Scientist: Which surface of the target, a MaoC family dehydratase from Comamonadaceae, does this nanobody cover?

The target sequence: MIDKKHIGYAPPPILWDVEKGRIAFFAKVIGLTDPIHTDEAAAKAAGYRGIVAPPTFIFGAPGDSGETMKLIETLEIDLGKVLHGEQRFDFHAPVCAGDTLRFQSKVSDIYDKKGGALEFVVNGTKVTNQLGEHVADLHSVIVVRHG

The starting nanobody: QVQLVESGGGLVQAGDSLRLSCAASGRTDSIRVMAWFRQAPGKEREFVAAILLRYGSTYYADSVRGRFTISKDNAKNTVNLRMNSLKSEDTAIYYCAATTKRLILDLTGPEEYNYWGQGTQVTVSS

Folding the sequences together gives this model.
């Protein structure tokens, strides 16, 4: 059983520099053709500080997966028992090339079901940028199977 | 391509204050985080404080929170560590560290830092 004293745990943040090549590659993979995702001049003409990531770009961000691995280590979870859990994202501001994103996580809940056979760690991550803007909230649940 | 030089170490008495400085040169525009680590004799190098250069946000080890202040001076490309209420436990070699990594998973981990200074000795007598 994961110790409930970890409710409220907030590790040091993960920092990630958003590279324009990574945005452009992602936009191409998902079939976006708007030049704001690949052409810096077009993005700036549209009023953005750089090439614009589509909202779904942050789903696969290393900051999100890195926060999950930090929780698994800190809570001493057996990685071999981890199941895929719920993930949800709320987007508030655009992500642009040249941004530095700060991922700040906090464990909001730890509970079990089926008499401890399944444990759940609920994690919220606040994502901000170098301008102090609130970019996104990521909500995830790590599911641990004991039996 | 980044060079770090610490200064300001010395011998002080418990309760005194001391200010360390770290001057960065070379490709300083690529630095994302600057930090102080320390190493006492026979111990592992441990995290003291960090400053996120683009944010200005600061982070501290629990053992120094409230006593130490990390700050930056952009005009001089320096990062300072003001150490107040020094204790004998603070005796160590203090290292300035910097990282140019685009992804930093644990800013308290020495493995995240790819540039290090030579260290400056701080000795706190009781």
């Amino acid at each position: 059983m994961i110790d409930k004293k970890h409710i409220g745990y907030a590790p040091p943040p993960i920092l990630w520099d958003v590279e324009k090549g990574r945005i452009a590659f992602f936009a191409k993979v998902i079939g976006l053709t708007d030049p704001i995702h690949t052409d810096e001049a077009a993005a700036k003409a549209a009023g953005y500080r750089g090439i614009v990531a589509p909202p779904t770009f942050i789903f696969g961000a290393p900051g999100d997966s890195g926060e999950t691995m930090k929780l698994i280590e800190t809570l001493e979870i057996d990685l071999g028992k981890v199941l895929h859990g719920e993930q949800r994202f709320d987007f508030h501001a655009p992500v642009c090339a040249g941004d530095t994103l700060r991922f700040q996580s906090k464990v909001s809940d730890i509970y079990d079901k089926k008499g401890g056979a399944l444990e759940f760690v609920v994690n919220g991550t606040k994502v901000t940028n170098q301008l102090g803007e609130h970019v996104a909230d990521l909500h995830s649940v790590i599911v641990v199977r004991h039996g | 391509q980044v060079q770090l030089v610490e200064s300001g170490g010395g011998l002080v008495q418990a309760g005194d204050s001391l200010r360390l400085s770290c001057a960065a040169s070379g490709r300083t525009d690529s630095i994302r985080v600057m930090a102080w680590f320390r190493q006492a004799p026979g111990k592992e190098r441990e995290f003291v404080a960090a400053i996120l250069l683009r944010y200005g946000s600061t982070y501290y080890a629990d053992s120094v929170r409230g006593r130490f202040t990390i700050s930056k001076d952009n005009a001089k490309n320096t990062v300072n560590l003001r150490m107040n209420s020094l204790k004998s436990e603070d005796t160590a070699i203090y290292y300035c560290a910097a990282t140019t990594k685009r992804l930093i998973l644990d800013l308290t981990g020495p493995e995240e830092y790819n540039y290090w200074g030579q260290g400056t000795q701080v000795t706190v007598s009781s």

Colleague: Mostly strands and adjoining loops. The binder's CDR3 follows target Pro12 through Glu19, pairing backbones with Leu15 and Asp17, and reaches helical Pro62 and Lys70. CDR2 covers target Leu15, Thr100, Arg102 and Thr128 through Gln130. Numbering is sequential along each chain, not an antibody scheme. All structures and binding outcomes here are computed rather than measured.

Scientist: What does Leu103Val in CDR3 do?

Colleague: The candidate is predicted to bind worse. Leucine rests against target Trp16 and Pro62. Valine may be too short to reach them, but it yields no reliable pose to inspect.

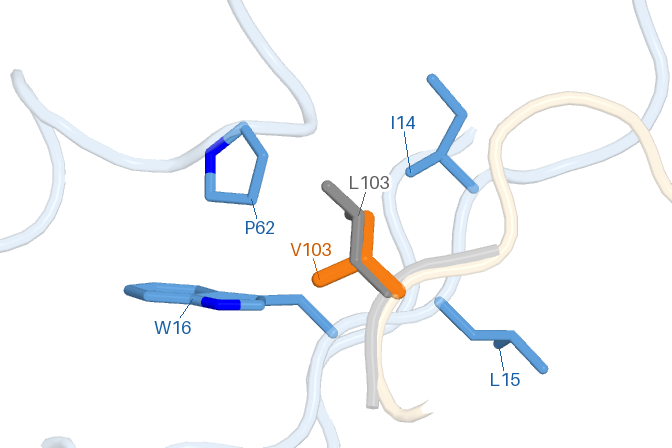
Leu103Val near target Trp16 and Pro62, with the old side chain gray, the new one orange and target residues blue. Each close-up shows one of several predicted models, with close polar atoms joined by dashes; a bond that most other predictions lack is treated as absent in the text.

Scientist: And Leu105Gln, further along that loop?

Colleague: Computed binding is about the same, so the start remains the running best. Glutamine loses leucine's contact with target Ile14 but keeps the backbone hydrogen bond to Lys70. A new salt bridge from binder Arg102 to target Glu19 may compensate.

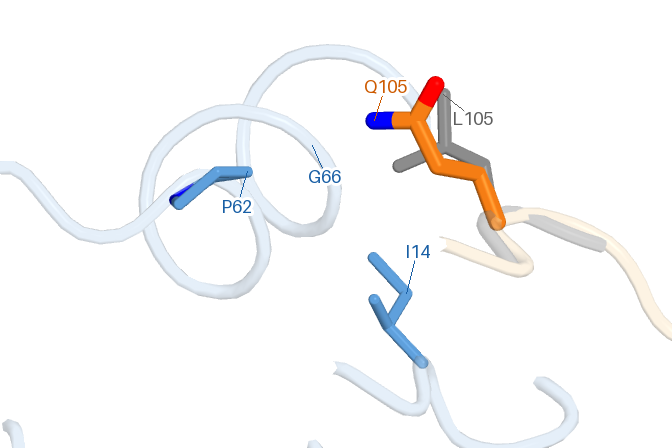
Leu105Gln beside target Ile14, Pro62 and Gly66.

Scientist: What about Arg32Gly + Leu52Tyr + Tyr55Leu + Leu105Arg, spanning all three CDRs?

Colleague: It is expected to be a weaker binder, and its placement is uncertain. Glycine cannot keep the salt bridge to target Asp17, nor can leucine replace the tyrosine hydroxyl near Thr128. The leucines touching target Leu15 and Ile14 change too, so no single mutation can be blamed.

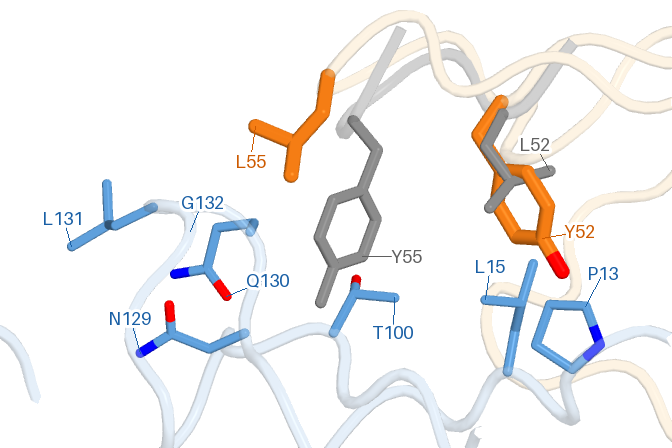
Tyr55Leu and Leu52Tyr, laid onto the earlier pose, near target Leu15, Thr100 and Gln130.

Scientist: How does Leu103Tyr fare?

Colleague: Computed binding goes down, with no dependable pose. Since both smaller valine and larger tyrosine fall short, the site by target Trp16 and Pro62 seems to prefer leucine's shape.

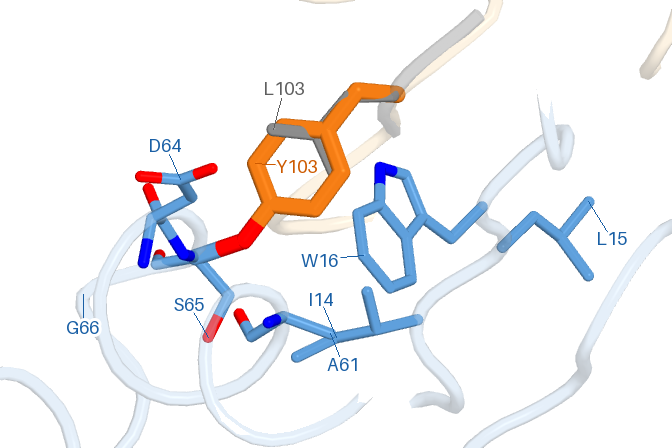
Leu103Tyr among target Trp16, Ala61, Asp64 and Ser65.

Scientist: And Ser57Thr in CDR2?

Colleague: Predicted binding hardly moves, and serine stays. It only grazes target Arg102, whereas threonine hydrogen-bonds to the backbone of target Gln130. Packing lost elsewhere, against target Asp17 and Pro13, may cancel that gain.

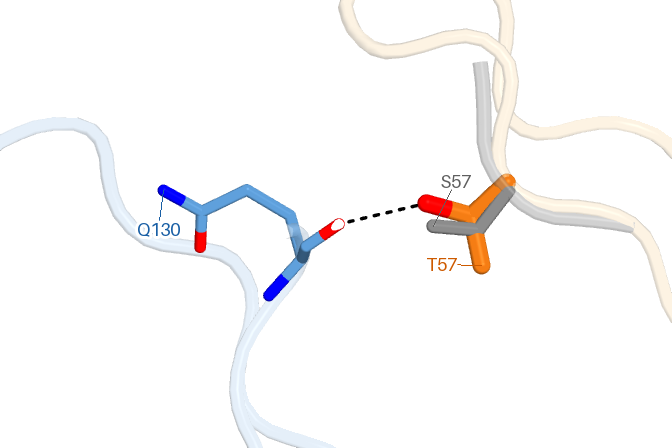
Ser57Thr near target Gln130, with the old binder laid onto the new pose.

Scientist: What happens with Arg102Tyr in the binder's CDR3?

Colleague: It is predicted to bind about as well and is not kept. Tyrosine still touches target Asp17, but loses the salt bridge and backbone hydrogen bond there, plus the contact with Glu19. A positive charge appears dispensable here.

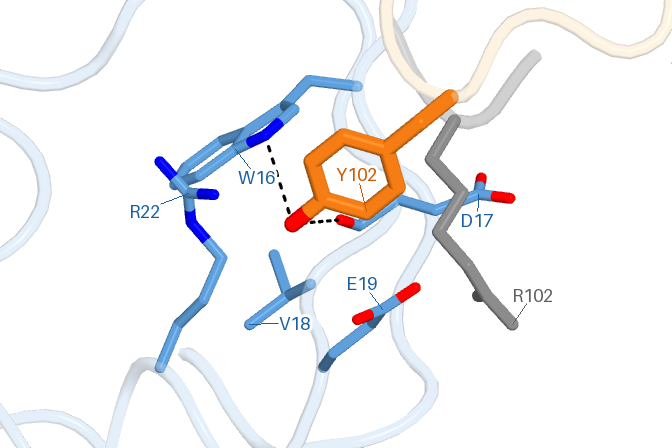
Binder Arg102Tyr beside target Asp17, Glu19 and Arg22.

Scientist: What about Tyr55Asn in CDR2?

Colleague: Computed binding stays level, leaving the running best unchanged. Tyrosine lies against target Arg102, Asn129 and Gln130 and hydrogen-bonds to Thr128, while asparagine only brushes Asn129 and Gln130. The contacts don't explain why that loss costs so little.

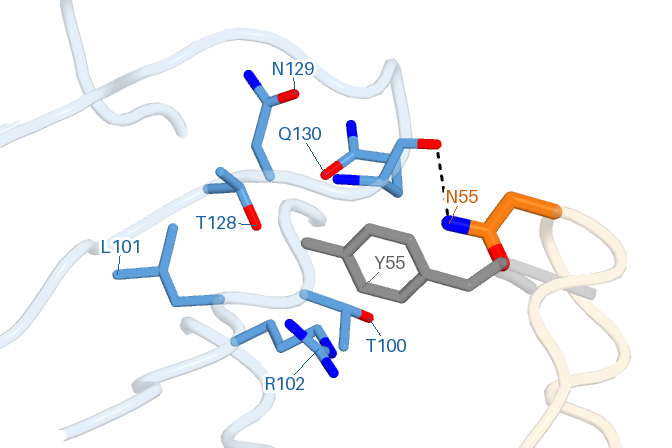
Tyr55Asn near target Arg102, Thr128, Asn129 and Gln130.

Scientist: And Ser57Glu?

Colleague: This candidate is expected to be a stronger binder and becomes the running best. Glutamate turns a glancing contact with target Arg102 into a salt bridge, probably because it has the reach and charge that serine and threonine lack. Elsewhere, the binder gains contacts with target Gln130, Pro12 and Glu19, while its Leu107 leaves target Pro13.

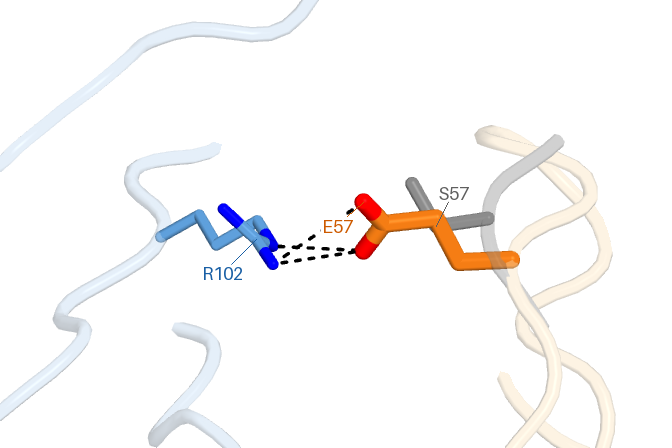
Ser57Glu beside target Arg102.

Scientist: On that background, what does Arg102Lys + Leu105Gln + Leu107Pro + Tyr113Phe do in CDR3?

Colleague: Computed binding goes up, and all four carry forward. Lysine keeps the backbone pairing with target Asp17 but drops the salt bridge to Glu19. Glutamine again gives up target Ile14 while holding Lys70. Proline touches target Pro13 as well as Pro12 and may stiffen the loop. Position 113 makes no lasting target contact either way. The credit belongs to the set.

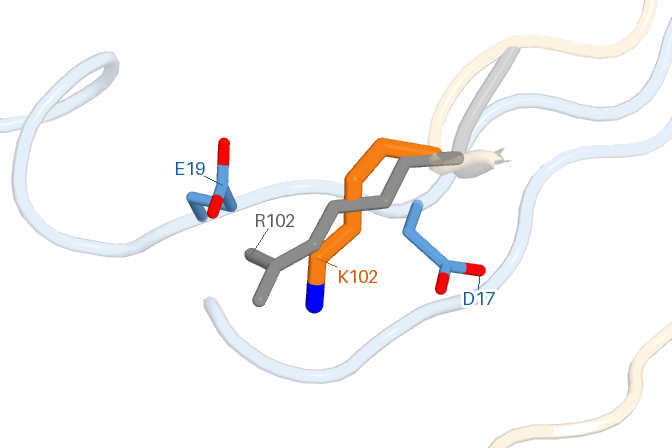
Binder Arg102Lys near target Asp17 and Glu19.

Scientist: How about Asp106Gly, in the same loop?

Colleague: It is predicted to bind far worse, with no trustworthy pose. Aspartate only skims target Pro12 and Lys70, so direct contacts don't account for the drop. Glycine may loosen a loop shape that aspartate supports.

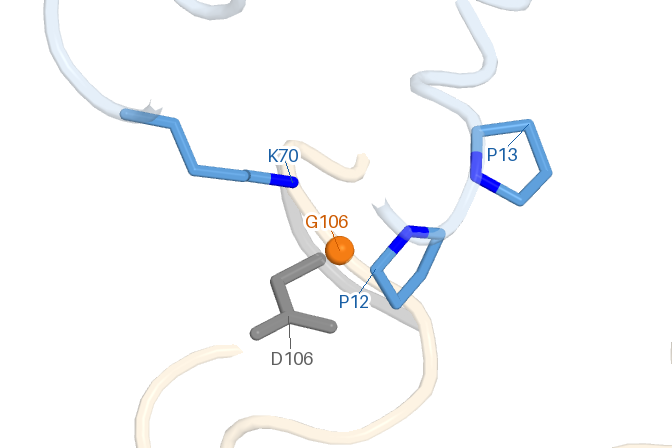
Asp106Gly near target Pro12, Pro13 and Lys70.

Scientist: And Leu52Pro + Arg54Lys + Ile104Ala + Thr108Glu, across CDR2 and CDR3?

Colleague: Computed binding goes down sharply, and the candidate cannot be placed reliably. In the running best, binder Leu52 and Ile104 touch target Leu15, binder Arg54 hydrogen-bonds to target Gly98 and Thr100, and binder Thr108 meets target Pro12. Proline could distort CDR2 and alanine could thin the hydrophobic contact, but the four effects cannot be separated.

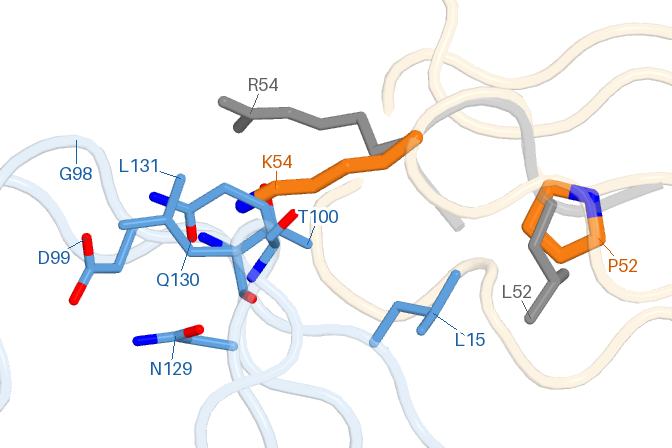
Arg54Lys and Leu52Pro, laid onto the earlier pose, near target Leu15, Gly98 and Thr100.

Scientist: What does Tyr55Phe do?

Colleague: It is expected to be a much stronger binder and becomes the running best. Tyrosine's hydrogen bonds to the target backbone at Thr100, Arg102 and Thr128 disappear. Phenylalanine still lies against target Arg102, Asn129 and Gln130 and adds Leu15 and Thr100, although binder Arg54 loses some contact with the latter. Perhaps the ring settles better without a hydroxyl to bury, offering nonpolar contact that asparagine could not.

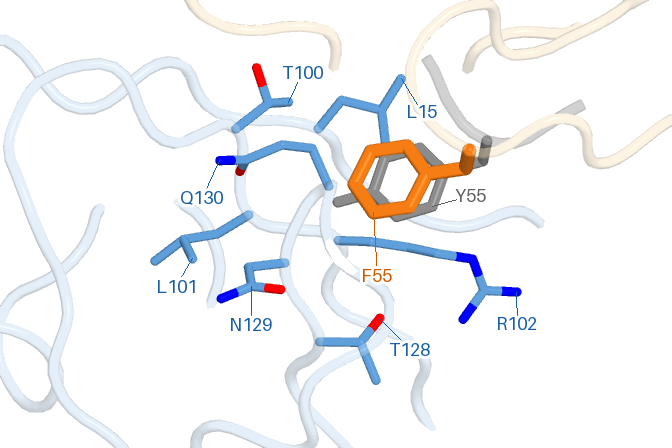
Tyr55Phe among target Leu15, Thr100, Arg102 and Gln130.

Scientist: And nearby Leu52Phe?

Colleague: Predicted binding is essentially unchanged, so leucine stays. The ring keeps target Leu15 and adds Pro13. Meanwhile binder Tyr59 gains target Pro12 but loses its hydrogen bond to target Arg102, which looks like an even trade.

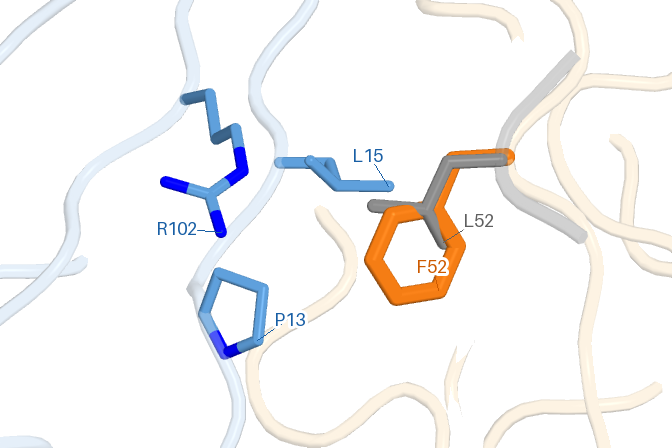
Leu52Phe beside target Pro13, Leu15 and Arg102.

Scientist: What about Lys101Arg in CDR3?

Colleague: Computed binding holds steady, and lysine remains. Both side chains are positive, and neither consistently touches the target.

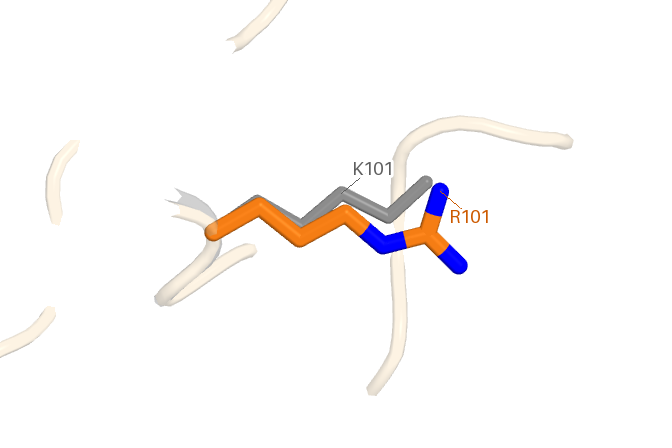
Lys101Arg, with no target residue close enough to draw.

Scientist: How does Tyr59Asp + Ile104Val + Asp106Ile + Thr108Ser fare?

Colleague: It is predicted to bind far worse, and no credible pose emerges. CDR2 loses the tyrosine that touches target Pro13 and hydrogen-bonds to target Arg102, while the CDR3 side chains against target Leu15 and Pro12 shrink. Replacing binder Asp106 may contribute, given the glycine result, but it is not isolated here.

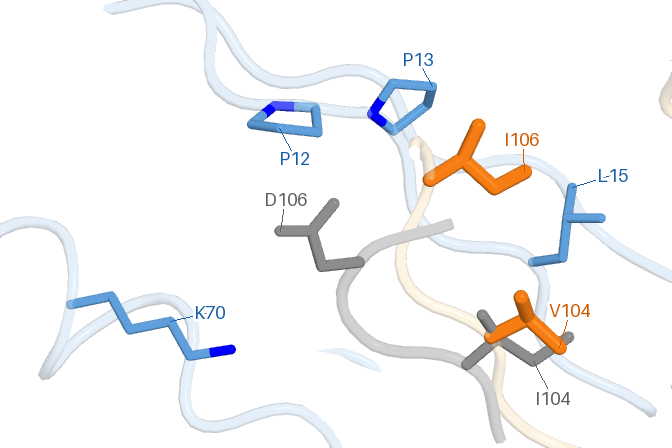
Ile104Val and Asp106Ile near target Pro12, Pro13, Leu15 and Lys70.

Scientist: Which design comes out best overall?

Colleague: The one carrying Tyr55Phe + Ser57Glu + Arg102Lys + Leu105Gln + Leu107Pro + Tyr113Phe. It is predicted to bind far better than the start, with a confidently modelled interface.

Its sequence: QVQLVESGGGLVQAGDSLRLSCAASGRTDSIRVMAWFRQAPGKEREFVAAILLRFGETYYADSVRGRFTISKDNAKNTVNLRMNSLKSEDTAIYYCAATTKKLIQDPTGPEEFNYWGQGTQVTVSS

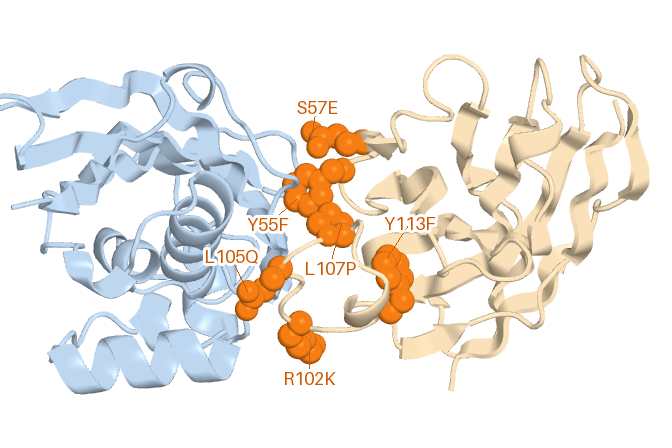
The whole final complex, with the target pale blue, the binder pale orange and side chains that differ from the start as orange spheres.

Scientist: So what does this target want from a binder?

Colleague: In CDR2, the predictions favor a nonpolar aromatic ring at 55, against target Leu15 and Thr100, and an acidic side chain at 57, facing target Arg102. In CDR3, they favor leucine at 103, against target Trp16 and Pro62, and aspartate at 106. Binder positions 102 and 105 seem more tolerant.

The best model also keeps CDR3's backbone pairing with target Leu15 and Asp17, hydrophobic side chains at binder 52, 104 and 107, and polar contacts from binder Arg32, Arg54 and Tyr59, though their individual contributions are unresolved. The predictions argue against valine or tyrosine at 103, glycine at 106, and trimming several contacting side chains at once.